The starting design was a nanobody set against a mostly helical surface of the anti-sigma B factor RsbW. All structures, and every gain, loss or tie in binding reported here, were computational estimates rather than measurements.

Target: MSPEEFQVVELRIPNKPEYVSVARLTLSGIASRMNFSYDEVEDLKIAIAEACTNAIQHAYGKDKGIEEEVIIRYLINPQKLIIEVQDKGRGFDPDIIGKGPPGLDTEGGLGIFLIKALVDEVKFKVNKEGGTQVQMIKYRKE

Starting nanobody, numbered sequentially along its chain: DVQLVESGGGLVQPGGSLRLSCAASESFFRGRSLAWYRQGPGEQRELVAVILRNGEIFYADSVKGRFTISRDNAKNMVYLLMSNLRPEDTAVYYCNRLYYGPWGQGTQVTVSS

In silico complex, binder last:
């Protein structure tokens, strides 16, 4: 069976909080073109903002990561929108039960639970070159 | 005019209670997910409680069972009822739309031991 075909939009933003708005605005344009409702677009904007903020705050630790980028990919087909937020920071052990990327899988935090309330699926990956990827999936209802 | 006004803070003993209020225009709140945040001395602003536009409510684990968020759409108000306050709850508290909008002045809560 062939892999699903997607149209891809990719952003590379500086590892700085002020650039999260670029990812959010790009999402608004994509999701509106896909005929997601106003409410669905608002939910997705909150979800991508949370994921990007966590990537910026947690992926690069306390040492010099200011030159690093956050990569956001929007994978689009008629059935769904997939949003991937990837950092090049330090990875984590994927075998830890109940753990996602740092900051998103905390016992006291709202991160992953908030995102799960706003999208249909959330998946995490740890890259072999380091860094983590959060994948958020929203299905179209038509 | 869109202006957030937080109120209800003050000095309270450990174990005490306070009710925070937040007022803004109907257009600012209508149809939006709302949240309370707090920022302690030298700390980053953190999310404390969320009420989503569909009515679902989420709390940070540090306040779960002690704090209650609510909204009154008729009065364009959002509230945070804080019980069993602890010194670590000392912070400036802010309301806002979730990940949106300008910040108000906040309201100071001080829990002295």
């Amino acid at each position: 069976m062939s892999p699903e075909e997607f149209q891809v939009v990719e952003l590379r933003i500086p590892n700085k909080p002020e650039y999260v708005s670029v990812a959010r605005l790009t999402l608004s344009g994509i999701a509106s073109r896909m005929n997601f409702s106003y409410d669905e677009v608002e939910d997705l904007k909150i979800a991508i903002a949370e994921a990007c903020t966590n990537a910026i705050q947690h992926a690069y630790g306390k040492d010099k990561g200011i030159e690093e980028e956050v990569i956001i990919r929007y994978l689009i087909n008629p059935q769904k929108l997939i949003i991937e937020v990837q950092d090049k920071g330090r990875g984590f052990d994927p075998d830890i039960i109940g753990k996602g990327p740092p900051g998103l899988d905390t016992e006291g935090g709202l991160g992953i639970f908030l995102i799960k309330a706003l999208v249909d699926e959330v998946k995490f990956k740890v890259n072999k070159e380091g860094g983590t990827q959060v994948q958020m999936i929203k299905y179209r209802k038509e | 005019d869109v202006q957030l006004v937080e109120s209800g803070g003050g000095l309270v003993q450990p174990g005490g209670s306070l009710r925070l209020s937040c007022a803004a225009s109907e257009s600012f709140f209508r149809g939006r997910s709302l949240a309370w945040y707090r920022q302690g001395p030298g700390e980053q602003r953190e999310l404390v409680a969320v009420i989503l536009r569909n009515g679902e409510i989420f709390y940070a684990d540090s306040v779960k069972g002690r704090f209650t968020i609510s909204r009154d759409n008729a009065k364009n108000m959002v509230y945070l009822l804080m019980s069993n306050l602890r010194p670590e709850d000392t912070a400036v508290y802010y309301c806002n739309r979730l990940y949106y909008g300008p910040w108000g002045q906040g309201t100071q809560v001080t829990v002295s031991s």

The binder's R32 (CDR1) and R53 (CDR2) formed salt bridges with an acidic target patch comprising D39, E42 and D43. Framework L47 and CDR2 residues L52 and F58 covered the target's hydrophobic L110, L114, A117 and L118, while framework D61 met target loop residue G108. In CDR3, L98 and Y99 lay around target I46. Substitutions below always refer to the binder.

The first design introduced I57L/F58M in CDR2, where I57 had no lasting target contact and F58 rested on target L110 and A117. The variant was predicted to bind better and became the running best. L57 remained out of contact, while M58 packed against target F113 and L114. Flexible methionine may have fitted this hydrophobic surface better than a rigid ring, although the substitutions were not tested separately.

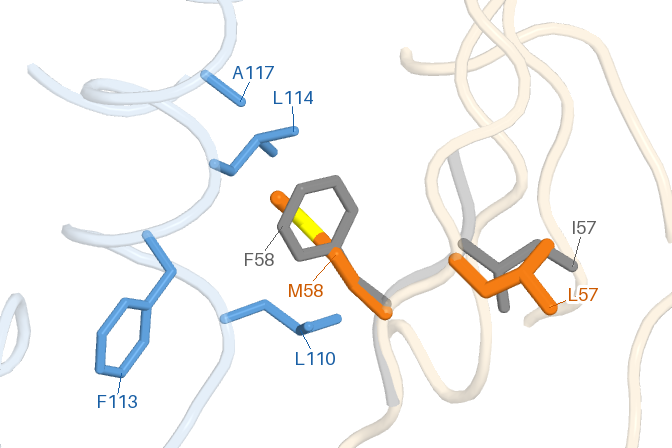
Close-up of I57L/F58M near target L110, F113, L114 and A117, with old side chains in gray, new ones in orange and target residues in blue. These views use one predicted model apiece and draw its polar contacts as dashes; the description keeps to bonds found in a majority of the models.

R53G/L98I replaced the arginine paired with target D39 and D43 and the leucine touching target I46 and L114. Predicted binding was much weaker, and no reliable pose emerged. Glycine could not supply the salt bridges, and isoleucine's branching near the backbone may have fitted poorly.

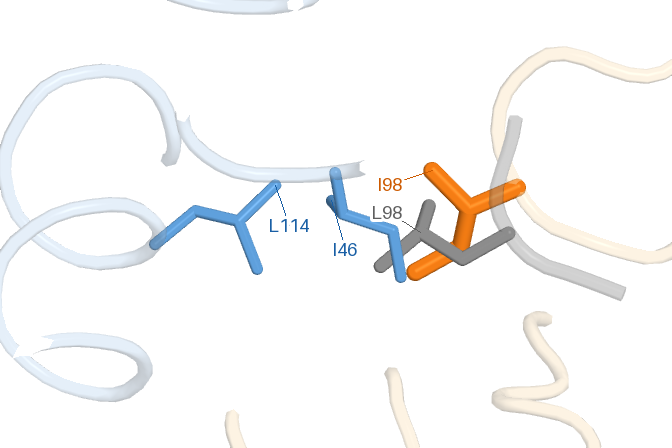
L98I beside target I46 and L114.

L52F/R53Y altered the same arginine and its neighbor L52, which now only grazed target L114, A117 and L118. The pair was expected to leave the binder far less able to bind. Its placement became uncertain, plausibly because the charge was lost or because two rings crowded CDR2.

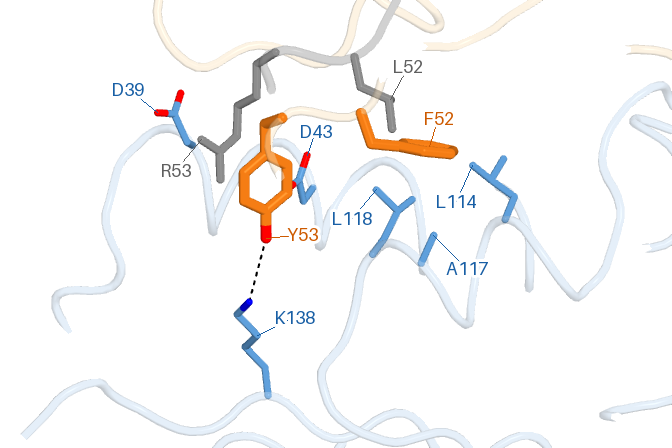
L52F/R53Y with target D39, D43, L114, A117, L118 and K138.

L52Y/L98I changed two leucines bordering target L114. The computed effect was strongly unfavorable, with no dependable docking. Since R53 was retained, changing these hydrophobic shapes was apparently enough to disrupt the fit.

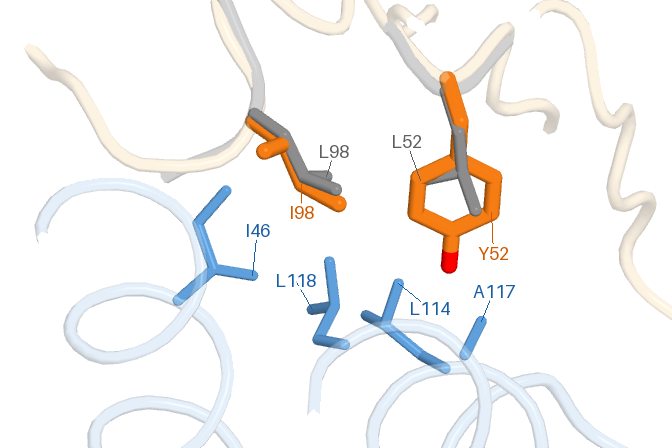
L52Y/L98I laid onto the earlier design's pose, near target I46, L114, A117 and L118.

In Y59S/Y99A, the first tyrosine, in CDR2, had brushed target L110. The second had packed against target I46, A49 and E50, hydrogen-bonding to E50 and, through its backbone, to R24. For predicted binding, the pair was detrimental. S59 kept the light contact but A99 made no persistent one, suggesting that the missing ring at 99 was the main cost.

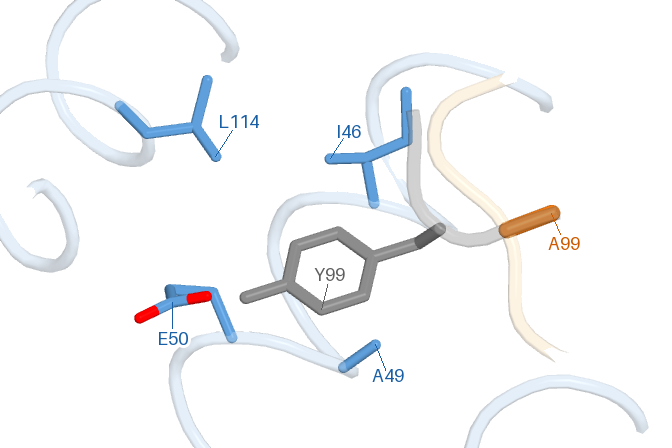
Y99A with target I46, A49, E50 and L114.

R53P/L98V returned to the residues facing the acidic patch and target I46. The model expected binding to fall sharply and settled on no clear pose. Proline removed the charge and may have distorted CDR2, while valine offered a shorter hydrophobic reach.

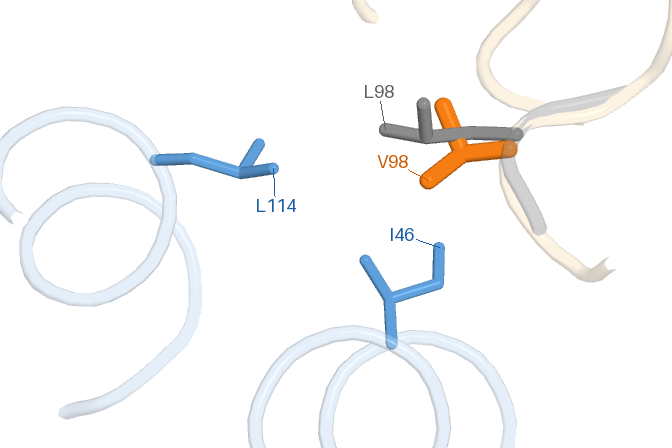
L98V laid onto the earlier design's pose, beside target I46 and L114.

R53H/L98I changed those same contacts with target D39, D43, I46 and L114. This variant was predicted to bind far worse and could not be placed reliably. Histidine, shorter and mostly uncharged at neutral pH, was probably a poor stand-in for arginine, though L98I may also have contributed.

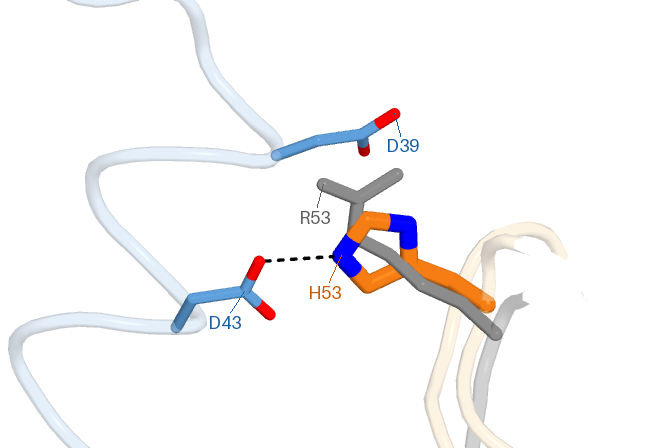
R53H opposite target D39 and D43.

M58W/Y99W replaced the methionine on target F113 and L114 and the tyrosine on target I46, A49 and E50. The result was a large predicted loss, leaving the binding mode unresolved. One or both tryptophans may have been too bulky for this arrangement.

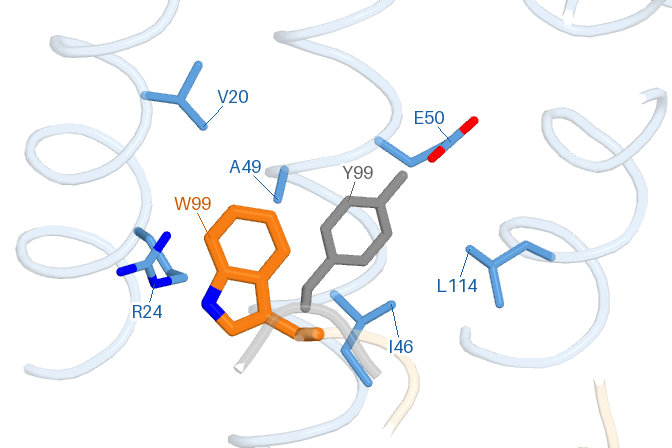
Y99W among target V20, R24, I46, A49, E50 and L114.

R32L/L98D changed an arginine now only lightly touching target D39 and E42, along with the leucine on target I46 and L114. It was expected to leave the binder less able to bind. The pose shifted, with L32 packing against target Y38, D39 and E42. D98 kept I46 and formed a salt bridge with target R24, but lay near the like-charged E42. Binder Y100 gained packing on target V20, R24 and A49, while Y99 lost its I46 and A49 packing and its E50 hydrogen bond. Repulsion and lost contacts probably outweighed the gains.

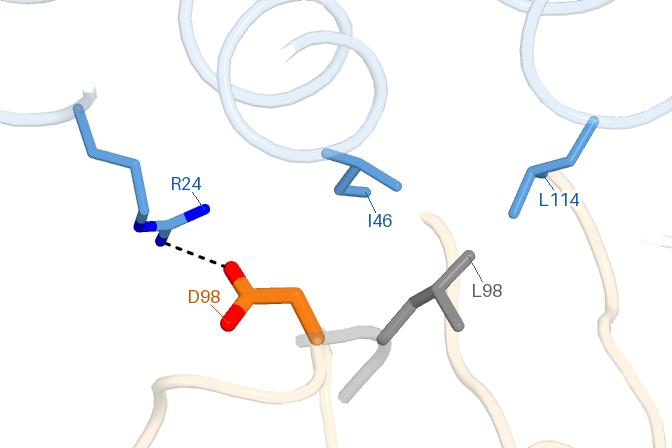
L98D with target R24, I46 and L114.

R53L/L98A substituted the partner of target D39 and D43 and the leucine spanning target I46 and L114. The modelled effect was highly unfavorable, and no convincing complex formed. Leucine could not pair with carboxylates, and alanine was likely too small to cover the hydrophobic site.

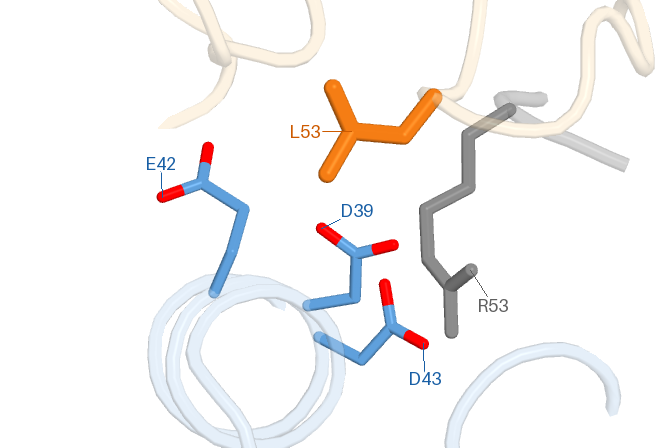
R53L facing target D39, E42 and D43.

E56F/Y99R replaced a CDR2 glutamate skimming target A117 and the tyrosine bonded to target E50. For binding, the pair was computed to be detrimental. F56 found no stable partner. R99 kept target I46 and formed a salt bridge with E50, and binder Y100 gained target R24. The new charge pair may not have compensated for the lost ring packing.

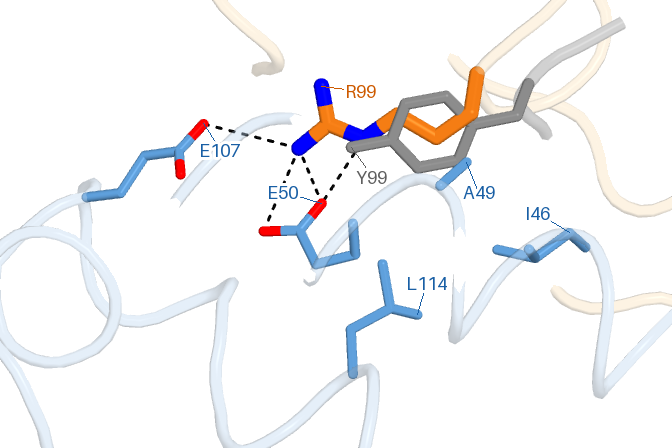
Y99R with target I46, A49, E50, E107 and L114.

L52G/Y99P changed the leucine at the edge of target L114, A117 and L118 and the tyrosine over target A49 and E50. The model expected a steep fall in binding and gave no trustworthy orientation. Both substitutions removed bulk and could have altered loop shape.

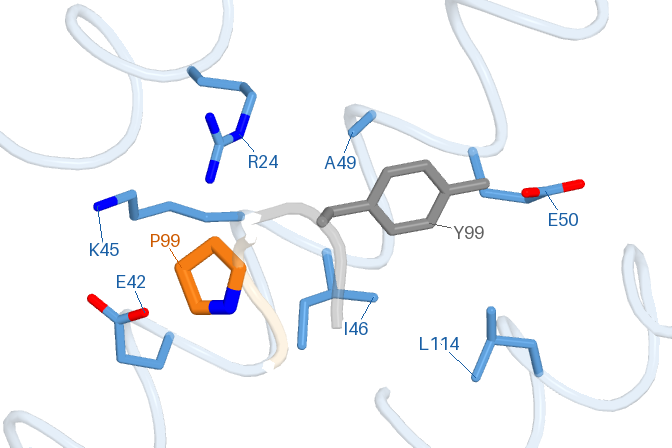
Y99P laid onto the earlier design's pose, with target R24, E42, K45, I46, A49, E50 and L114.

L52D/L98V again altered the leucines flanking target L114. The variant was predicted to bind much worse, with its position left undefined. A carboxylate beside a hydrophobic patch was probably costly, and valine may have left a gap at target I46.

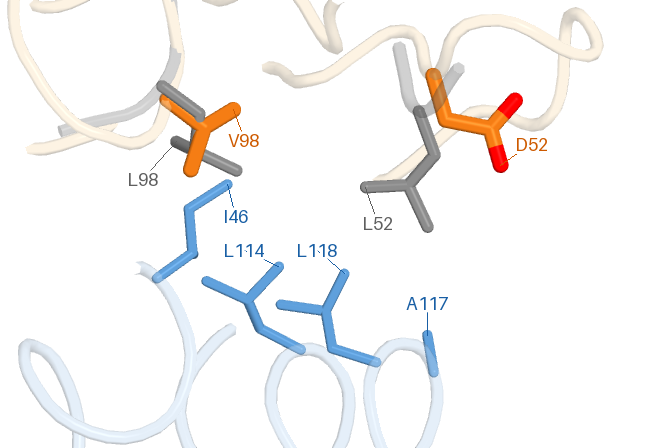
L52D/L98V laid onto the earlier design's pose, near target I46, L114, A117 and L118.

R30P/G101D changed a CDR1 and a CDR3 residue, neither in regular contact with the target. Predicted binding improved, and both were carried forward. P30 stayed clear, and D101 only grazed target R24. Elsewhere, binder R97 formed a salt bridge with target E42, framework Q44 reached target Q57, and Y99 moved from target I46 to T53, while L98 lost target L114. The benefit may have been indirect, through loop conformation or a less positive charge near R24.

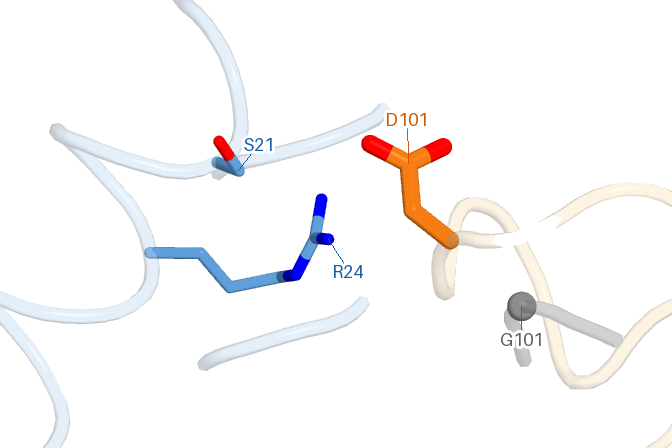
G101D near target S21 and R24.

L98F/Y99F followed, with L98 now touching only target I46, and Y99 packing on target A49, E50 and T53 and hydrogen-bonding to E50 and R24. The pair was expected to leave the binder better able to bind and joined the running best. F98 spanned target I46 and L114, and F99 lay on target P17 and T53. Binder Y100 exchanged hydrogen bonds to target E42 and K45 for packing on R24. Broader hydrophobic contact apparently outweighed the lost hydrogen bonds.

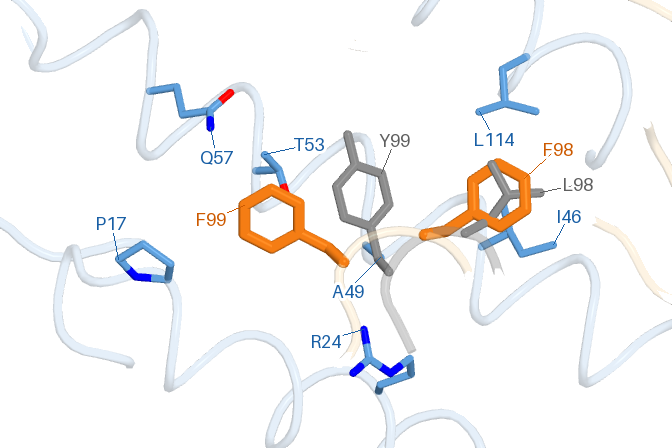
L98F/Y99F with target P17, R24, I46, A49, T53, Q57 and L114.

F99W/Y100S replaced the rings on target P17 and T53 and on target R24, respectively. The computed effect was roughly neutral, and the running best was kept. W99 packed on target T53 and Q57, while S100 scarcely reached R24. The backbones of F98 and W99 hydrogen-bonded to R24 and binder V50 met target L114, but R97 lost its salt bridge. Gains and losses seemed to cancel.

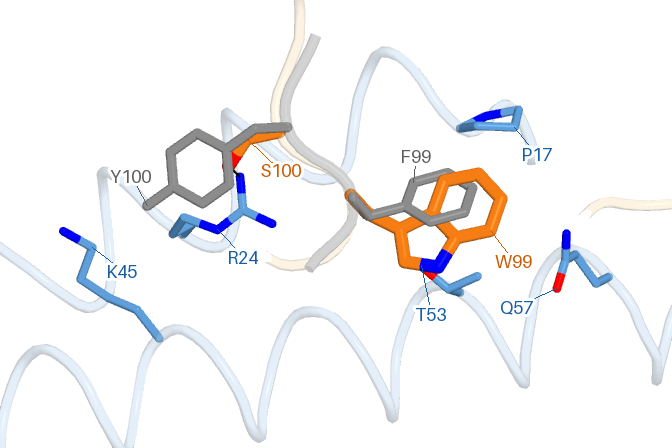
F99W/Y100S with target P17, R24, K45, T53 and Q57.

L52T/F99W changed the leucine lightly touching target L114, A117 and L118 and the ring on target P17 and T53. For predicted binding, the pair was detrimental. T52 lost contact, whereas W99 kept both partners. Binder V50 gained target L114, and the backbone of binder R45 bonded to target Q57. Since F99W had been tolerated alongside Y100S, L52T was the likelier cause, though it was not isolated.

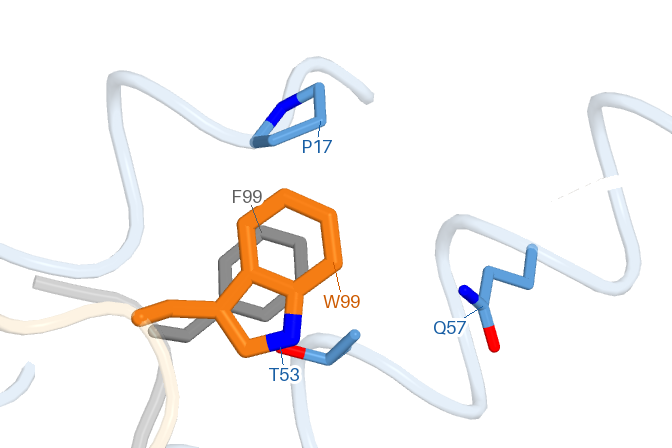
F99W beside target P17, T53 and Q57.

The best design overall carried R30P/I57L/F58M/L98F/Y99F/G101D. It was predicted to bind far better than the start, with a confidently modelled interface.

Final sequence: DVQLVESGGGLVQPGGSLRLSCAASESFFPGRSLAWYRQGPGEQRELVAVILRNGELMYADSVKGRFTISRDNAKNMVYLLMSNLRPEDTAVYYCNRFFYDPWGQGTQVTVSS

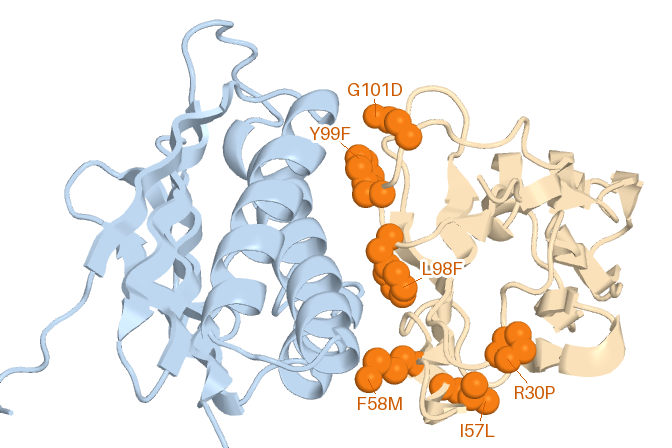
The whole final complex, with the target in pale blue, the binder in pale orange and side chains differing from the start as orange spheres.

The predictions favored a binder that combined positive charge at the acidic patch with well-fitted hydrophobic side chains. Binder R53 paired with target D39 and D43, and R97 with E42. L47 covered target L110, and flexible M58 covered L110, F113 and L114. Aromatic residues suited CDR3, with F98 across target I46 and L114, F99 on P17 and T53, and Y100 on R24, while framework Q44 hydrogen-bonded to the backbone of target Q57. Proline at 30 and aspartate at 101 were favored together despite little direct contact.

The predictions disfavored replacing R53 or the lightly contacting L52, placing small, beta-branched or acidic residues at 98, removing the aromatic ring at 99, and combining tryptophans at 58 and 99. Because every design changed two positions, these preferences were inferences from pairs of substitutions.